Designing an antibody Fv against a CBS-domain protein

The target, a CBS-domain-containing protein from Methanopyrus kandleri, or possibly one domain of it: MPERLYVRDYMVVGVAQVRMTDTVRDAVREMARAGVHGLAVVGLDGELVGVLEEEHIMDLVVERRGDWADILETPVEKVMNPEPAIV

The starting binder, an Fv made of heavy-chain and light-chain variable domains: VH: QVQLQESGGGLVNLGGSMTLSCVASGFTFSISWMSWVRQTPEKTLELVAAITGFGSVKYYPDTLKGRVTISRDNAKKTLYLQMSSLNFEDTALYYCARDVFSIRALAYWGQGTTVTVSS VL: DIELTQSPPSLPVSLGDQVSISCRSSQSLLTFYGRNYLHWYLQKPGQSPKLVIYKVSNRFSGVPDRFSGSGSGTDFTLKISRVAAEDLGLYFCSQNRRDPVTFGSGTKLEIK

Backbone model:
Amino acid sequence: MPERLYVRDYMVVGVAQVRMTDTVRDAVREMARAGVHGLAVVGLDGELVGVLEEEHIMDLVVERRGDWADILETPVEKVMNPEPAIV
Amino acid sequence: QVQLQESGGGLVNLGGSMTLSCVASGFTFSISWMSWVRQTPEKTLELVAAITGFGSVKYYPDTLKGRVTISRDNAKKTLYLQMSSLNFEDTALYYCARDVFSIRALAYWGQGTTVTVSS
Amino acid sequence: DIELTQSPPSLPVSLGDQVSISCRSSQSLLTFYGRNYLHWYLQKPGQSPKLVIYKVSNRFSGVPDRFSGSGSGTDFTLKISRVAAEDLGLYFCSQNRRDPVTFGSGTKLEIK
Repeated sequence: MPERLYVRDYMVVGVAQVRMTDTVRDAVREMARAGVHGLAVVGLDGELVGVLEEEHIMDLVVERRGDWADILETPVEKVMNPEPAIV
Repeated sequence: QVQLQESGGGLVNLGGSMTLSCVASGFTFSISWMSWVRQTPEKTLELVAAITGFGSVKYYPDTLKGRVTISRDNAKKTLYLQMSSLNFEDTALYYCARDVFSIRALAYWGQGTTVTVSS
Repeated sequence: DIELTQSPPSLPVSLGDQVSISCRSSQSLLTFYGRNYLHWYLQKPGQSPKLVIYKVSNRFSGVPDRFSGSGSGTDFTLKISRVAAEDLGLYFCSQNRRDPVTFGSGTKLEIK
């Protein structure tokens, strides 16, 4: 019987990512480098722990009234979605 | 099926210390943001502390900084609150609550544990 | 901190009434993409707060359709179309737009 391969198994390879202990600065650099608007967030062992989307950063910018020193030093875990929906 | 059970409250002397615990089940504790919220005798709700799922970020109100510590043990699915230098204004019902990212709300609360500070 | 002001502080009603509770925020709760992180809780006597409405207008699981919410930015309203005995208690609005989470001053819904 043929096994079915899941699209998700292939989509993990080569995905732009950051660590949850990285900063918003690191995330913005990676988004710019990879030309993407969202990043996988990985834990200490490389496991997927969340998703950081551009909208989460924009909400932080508005909240902090453009205080870039504070914004850029914010840990990714503070801003990320730790409960990504699997639809 | 989400369950949160606080414990560790009781009577404590002015200037004393205590630790509250909250045991969690029915959800993925290790990724969930957790908070301690207290309700005063006047029924006012106020945040006491918050912590991210991995624990890399903790929040304390300025009025409580230096005498309150939030922590978690994800292996035991347990949230903690350590308080020291207790004063009469700390008399309250202390709730453990789970923040749900998709709704951006403290959606699930425990039953609370009462702390009473006496002289 | 974002201050939430509820009105009225006490709301005497008869069962079956339609009622409204107001919550006003000291700062806009609107996110960049147009969502408002304003929520409503009911605390019945002897119970913990229970989520009723999240993000302005969404009923939480198990909440009857007589509950509705509206508003945007700084002004928000909770409406109950036909007050039942189980709706009595202390209502709080709450925001999770900006740290720290804050709560309104409360509105006590009670029988006349």

Numbering runs sequentially along each chain and follows no antibody scheme. All structures and binding effects described here are computed predictions, not measurements.

The target site combines an acidic helical stretch (Glu55, Asp59 and Glu63, with Arg65 just beyond) and a segment from Pro75 to Glu83. At the start, light-chain CDR-L1 and CDR-L3 cover the acidic stretch. Heavy-chain CDR-H2 gathers around target Glu77, while heavy-chain Phe101 in CDR-H3 lies against target His56, Met80, Asn81 and Pro82. Both chains reach target Lys78. Each trial modifies the working design, meaning the best so far, and is compared with it.

1. Heavy-chain V57S, in CDR-H2, ranks worse. Valine rests against target Pro75 and Lys78, and the smaller, polar serine probably gives up some of that nonpolar contact. The variant cannot be placed reliably on the target, so its own contacts are unknown.

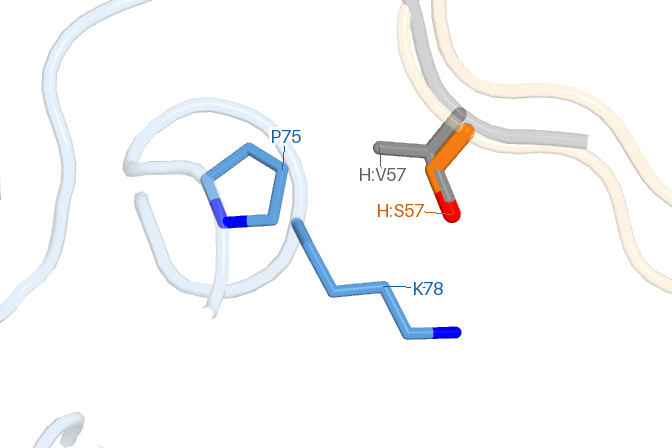
Heavy-chain V57S near target Pro75 and Lys78, with the old side chain gray, the new one orange and target residues blue. The close-ups each come from a single predicted structure, whose polar contacts are dashed; the discussion ignores those that don't recur across predictions.

2. Heavy-chain T52Q, also in CDR-H2, is predicted to destabilize the complex. Threonine both touches and hydrogen-bonds to target Glu77. Glutamine can form hydrogen bonds too but may be too long here, although there is no dependable structure to confirm this.

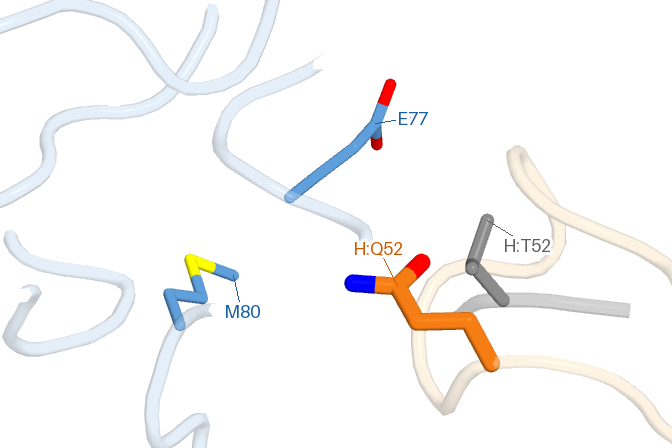
Heavy-chain T52Q with target Glu77 and Met80.

3. Heavy-chain W33Q, G53H and F101H together come out behind in the prediction. Originally, Trp33 in CDR-H1 leans on target Lys78, Gly53 has a backbone hydrogen bond to target Glu77, and Phe101 covers the patch around target Met80. Lost aromatic packing is a plausible cost, but the new geometry is uncertain and no substitution can be singled out.

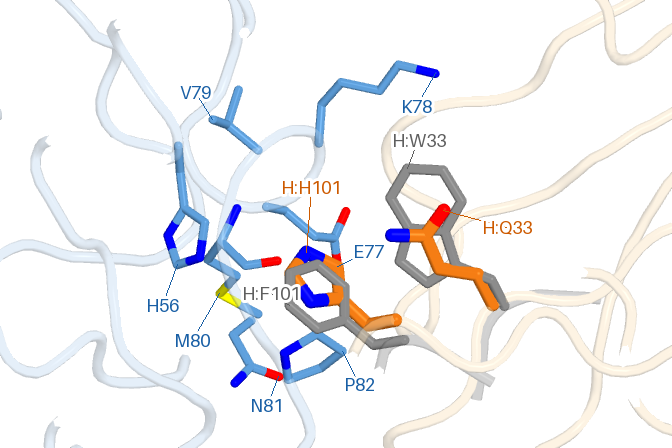
Heavy-chain F101H and W33Q with target His56, Lys78, Met80 and Pro82.

4. With heavy-chain F101R and light-chain Y33H, the modelled interaction gets weaker. The first puts a flexible, charged side chain in place of a packed ring, and the second shrinks a CDR-L1 ring that meets target Glu55. No trustworthy arrangement emerges, and either could be responsible.

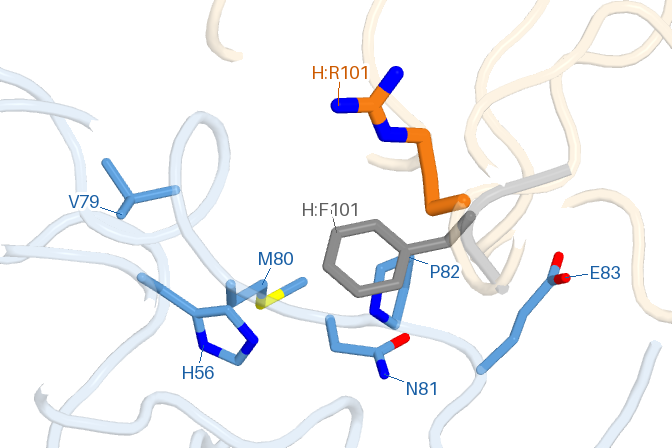
Heavy-chain F101R with target His56 and Val79 through Glu83.

5. Light-chain Y33R ranks about the same. Arginine keeps tyrosine's contact with target Glu55 and adds a salt bridge, whose benefit may be offset by the cost of taking charges out of water. Tyrosine stays in the working design.

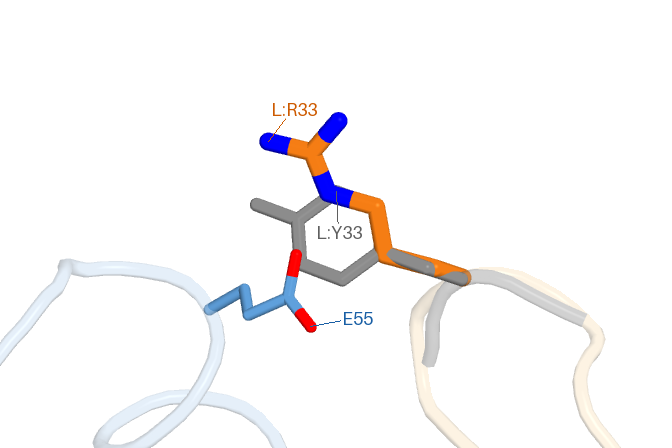
Light-chain Y33R beside target Glu55.

6. Heavy-chain S56T, in CDR-H2, comes out level in the prediction. Threonine preserves serine's backbone and side-chain hydrogen bonds to target Glu77 and, with its extra methyl group, also packs against that residue. This seems to matter little, and the substitution is not adopted here.

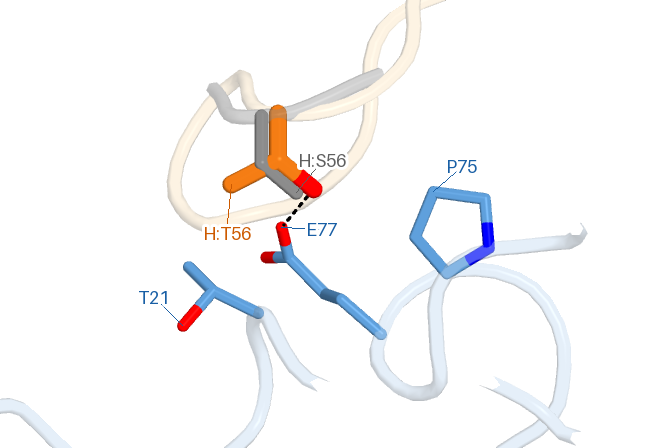
Heavy-chain S56T with target Thr21, Pro75 and Glu77.

7. The heavy-chain S56K variant is predicted to bind more weakly. Lysine complements the charge of target Glu77 but removes the short hydroxyl side chain that bonds to it. Since threonine is tolerated, fit probably matters more than charge, though the lysine's placement is unresolved.

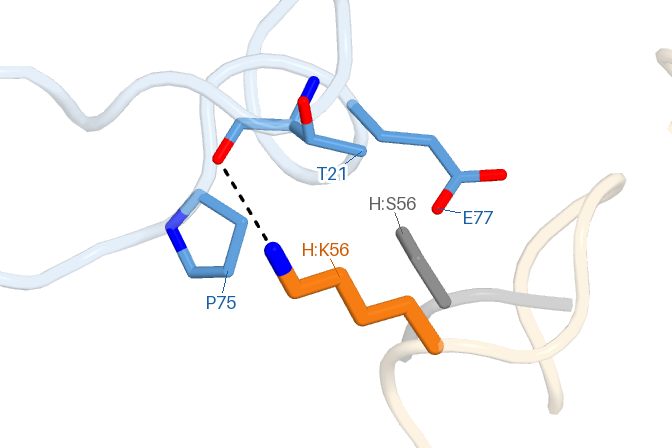
Heavy-chain S56K with target Thr21, Pro75 and Glu77.

8. Light-chain Q27E, in CDR-L1, is predicted to stabilize the complex. Glutamine only grazes target Arg65, whereas the similarly sized glutamate forms a salt bridge with it, the likely source of the gain. Light-chain Tyr37 also picks up a hydrogen bond to target Asp59. Q27E joins the working design.

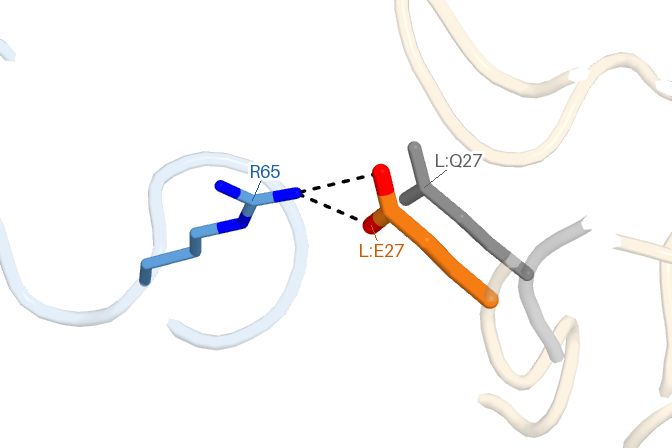
Light-chain Q27E beside target Arg65.

9. Heavy-chain F101H with light-chain F32N and D99S ranks far worse. In the working design, heavy-chain Phe101 also reaches target Glu83, light-chain Phe32 lies against target Met58 and Val62, and light-chain Asp99 forms a salt bridge with target Lys78. Losing both phenyl rings and the charge may undermine several areas at once, and the model finds no convincing way to seat the variant.

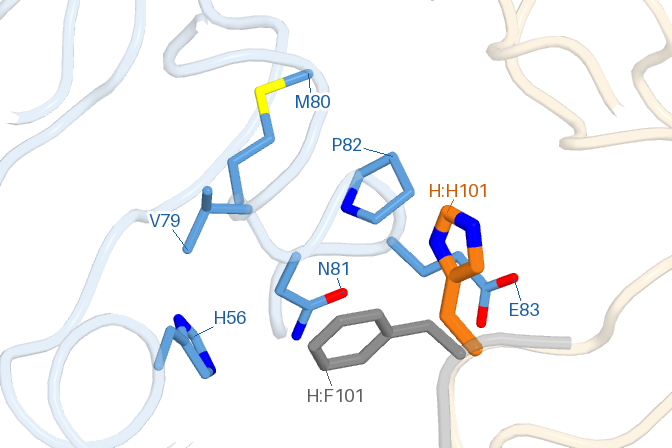
Heavy-chain F101H, overlaid on the earlier design's pose, with target His56 and Val79 through Glu83.

10. Heavy-chain F101P with light-chain F32P and D99E is predicted to destabilize the complex greatly. Besides packing, the phenylalanines make backbone hydrogen bonds, to target Glu83 and Asp59 respectively. Proline removes the aromatic surface and constrains the backbone, so it may distort both loops. The bound structure is uncertain, and the effect of D99E cannot be separated.

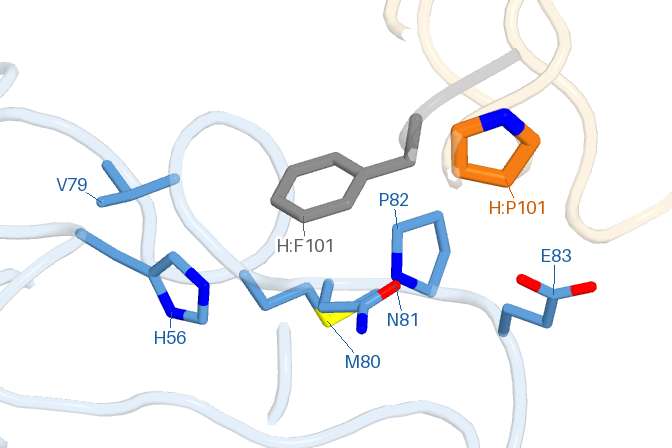
Heavy-chain F101P with target His56 and Val79 through Glu83.

11. Heavy-chain S56T with light-chain Y33K comes out ahead in the prediction. Threonine again adds packing against target Glu77, and heavy-chain Gly53 regains a backbone hydrogen bond there. Lysine keeps tyrosine's contact with target Glu55, without a salt bridge, but not its contact with Met58. Light-chain Phe32 shifts from target Val62 to Asp59, and light-chain Tyr37 loses its hydrogen bond. S56T alone was neutral earlier, so positive charge near the acidic helix, or the combination, may be what helps. Both are carried forward.

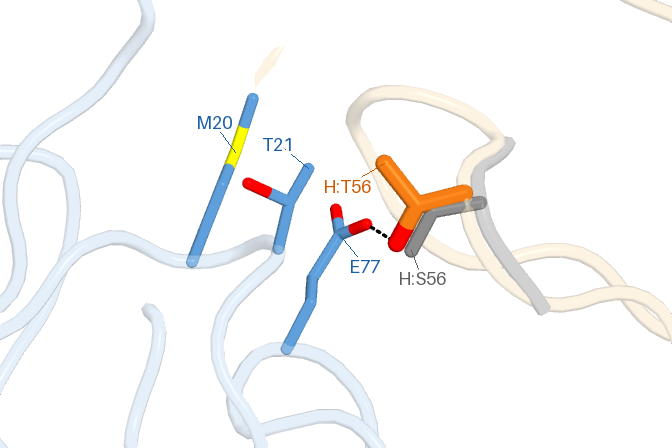
Heavy-chain S56T with target Met20, Thr21 and Glu77.

12. Heavy-chain I31Y with light-chain T31S and F32S leaves the modelled interaction essentially unchanged. In CDR-H1, tyrosine packs against target Glu83, Pro84 and Ala85, where isoleucine made only marginal contact. Light-chain position 31 still just brushes target Asp59, while light-chain Ser32 trades packing on Asp59 for an extra hydrogen bond. Elsewhere, light-chain Lys33 gains a salt bridge to target Glu55, and light-chain Arg97 loses its bond to the target Asp59 backbone. Gains and losses apparently cancel, and nothing is kept.

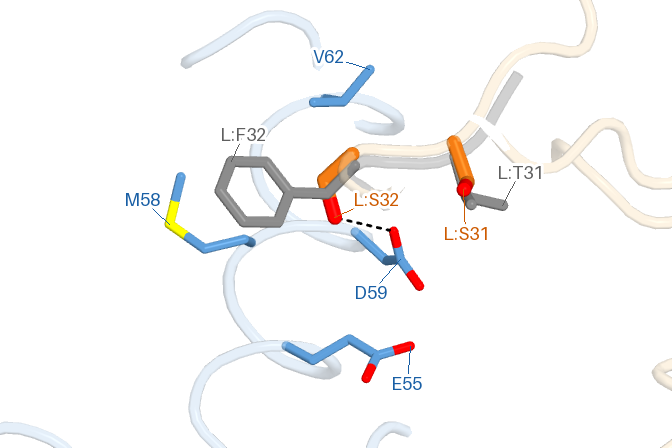
Light-chain F32S and T31S with target Glu55, Met58, Asp59 and Val62.

13. Combining heavy-chain F54N and light-chain R97K gives a variant predicted to bind more weakly. In CDR-H2, asparagine adds a hydrogen bond to target Glu77 but loses the ring's contact with target Val49, while heavy-chain Gly53 and Thr56 lose their backbone bonds to Glu77. In CDR-L3, lysine gives up arginine's bond to target Asp59 and scarcely reaches Glu63. Either set of losses could explain the result.

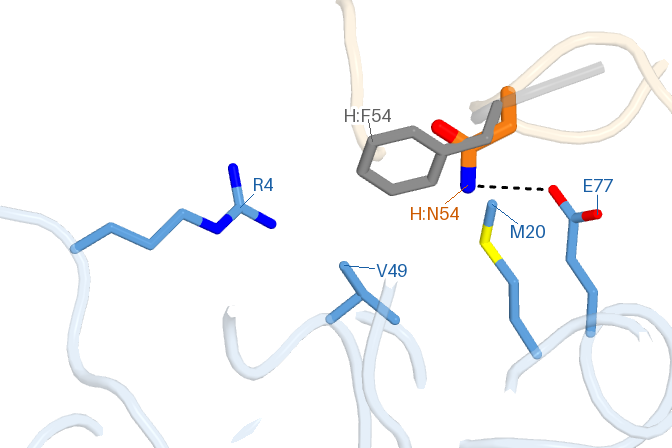
Heavy-chain F54N with target Arg4, Met20, Val49 and Glu77.

14. With heavy-chain I31V, W33E and V57S, the modelled interaction gets stronger. Glu33 replaces tryptophan's packing against target Lys78 and Pro82 with a salt bridge to Lys78, which heavy-chain Thr52 now touches as well. Heavy-chain Val31 remains peripheral, and Ser57 keeps contact with target Lys78 but loses Pro75. Because V57S alone ranked worse, the salt bridge is an attractive explanation, but no variant isolates it. All three enter the working design.

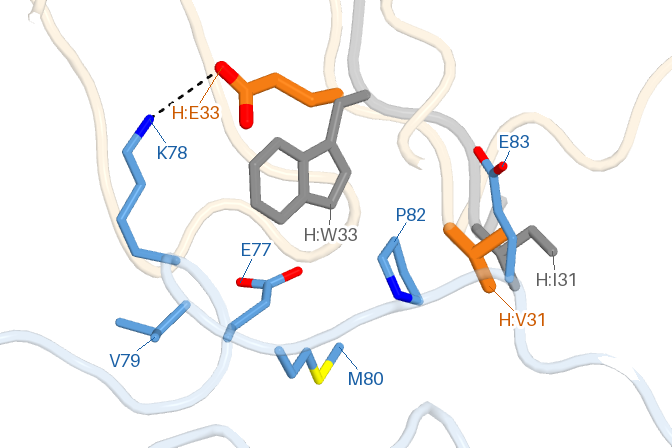
Heavy-chain W33E and I31V with target Glu77, Lys78, Pro82 and Glu83.

15. Light-chain D99E, in CDR-L3, ranks better and is kept. Both acids form a salt bridge with target Lys78 and a backbone hydrogen bond to target Glu63, but only aspartate holds its charge close to that of Glu63. The extra methylene probably relieves this repulsion. The same substitution was part of trial 10, which shows how little a combined result can say about one member.

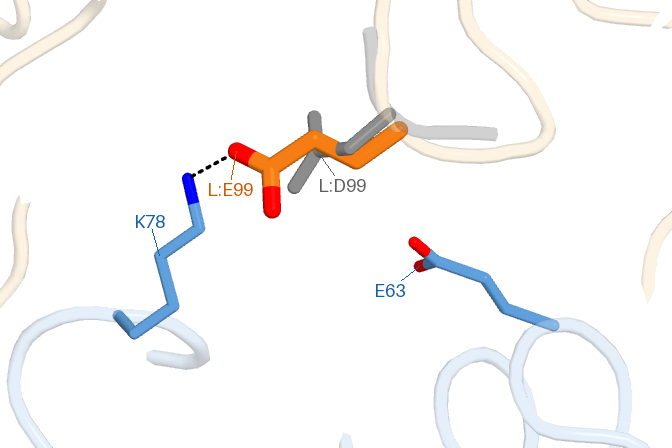
Light-chain D99E with target Glu63 and Lys78.

16. Heavy-chain F54Y with light-chain E99D comes out far behind in the prediction. Aspartate again sits near the like charge of target Glu63, while tyrosine keeps phenylalanine's contacts with target Met20, Val49 and Glu77. The reversal probably contributes, but the contacts do not explain so large a drop, and a cost from the new hydroxyl remains possible.

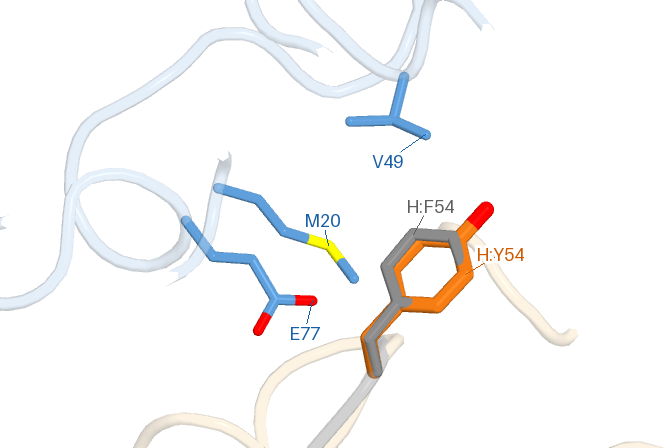
Heavy-chain F54Y with target Met20, Val49 and Glu77.

17. The heavy-chain G55K variant is predicted to bind much more weakly. Both residues hardly touch target Glu77. Farther away, target Glu83 gains a salt bridge with heavy-chain Arg98 and loses packing with heavy-chain Phe101. These shifts offer no clear explanation, and CDR-H2 may need a backbone shape that glycine adopts more easily.

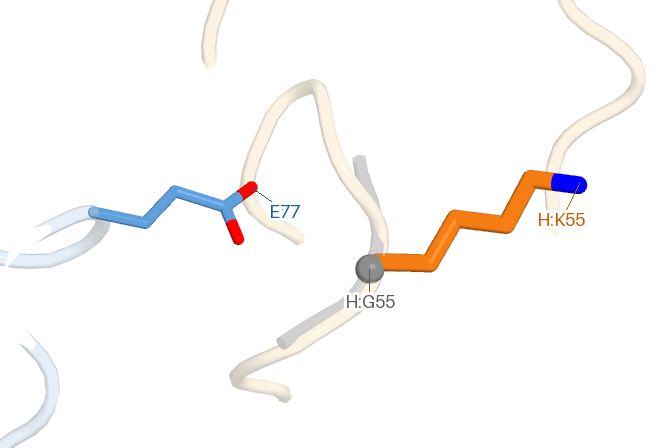
Heavy-chain G55K near target Glu77.

18. Heavy-chain R104G, in CDR-H3, ranks far worse. Arginine makes only glancing contact with target His56 and Asp59, too little to account for this, and the variant has no well-defined binding mode. Glycine may loosen the loop that carries heavy-chain Phe101, or the positive charge may matter near the acidic helix.

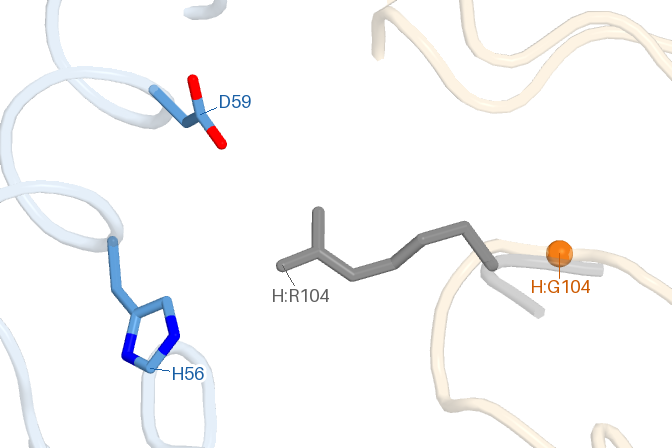
Heavy-chain R104G, overlaid on the earlier design's pose, with target His56 and Asp59.

The best design overall is the one from trial 15: VH: QVQLQESGGGLVNLGGSMTLSCVASGFTFSVSEMSWVRQTPEKTLELVAAITGFGTSKYYPDTLKGRVTISRDNAKKTLYLQMSSLNFEDTALYYCARDVFSIRALAYWGQGTTVTVSS VL: DIELTQSPPSLPVSLGDQVSISCRSSESLLTFKGRNYLHWYLQKPGQSPKLVIYKVSNRFSGVPDRFSGSGSGTDFTLKISRVAAEDLGLYFCSQNRREPVTFGSGTKLEIK

It carries heavy-chain I31V, W33E, S56T and V57S, and light-chain Q27E, Y33K and D99E. It ranks far better than the start, and its interface is modelled with confidence.

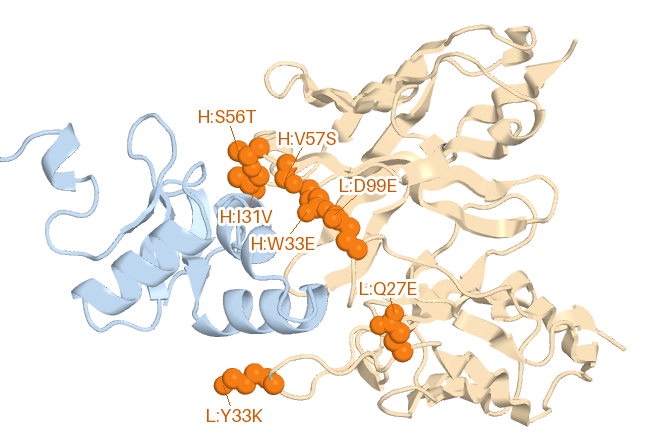
The final complex, with the target pale blue, the binder pale orange and side chains that differ from the start as orange spheres.

The predictions favor a binder that matches this target's charges locally. Glutamates at heavy-chain 33 and light-chain 99 pair with target Lys78, the latter keeping its charge clear of target Glu63, and glutamate at light-chain 27 pairs with target Arg65. Along the acidic helix, light-chain Lys33 and Arg35 meet target Glu55, while light-chain Phe32 and Tyr37 hydrogen-bond to target Asp59. Serine is tolerated at light-chain 32, at least in one combination.

Around target Glu77, the predictions favor short hydroxyl side chains at heavy-chain 52 and 56 and glycine at 55. Phenylalanines at heavy-chain 54 and 101 supply broad packing, and every variant replacing either ranks lower, though always with other substitutions present. The changes to avoid are long side chains at heavy-chain 52, 55 and 56, a return to aspartate at light-chain 99, and glycine in place of heavy-chain Arg104, however slight that arginine's direct contact appears.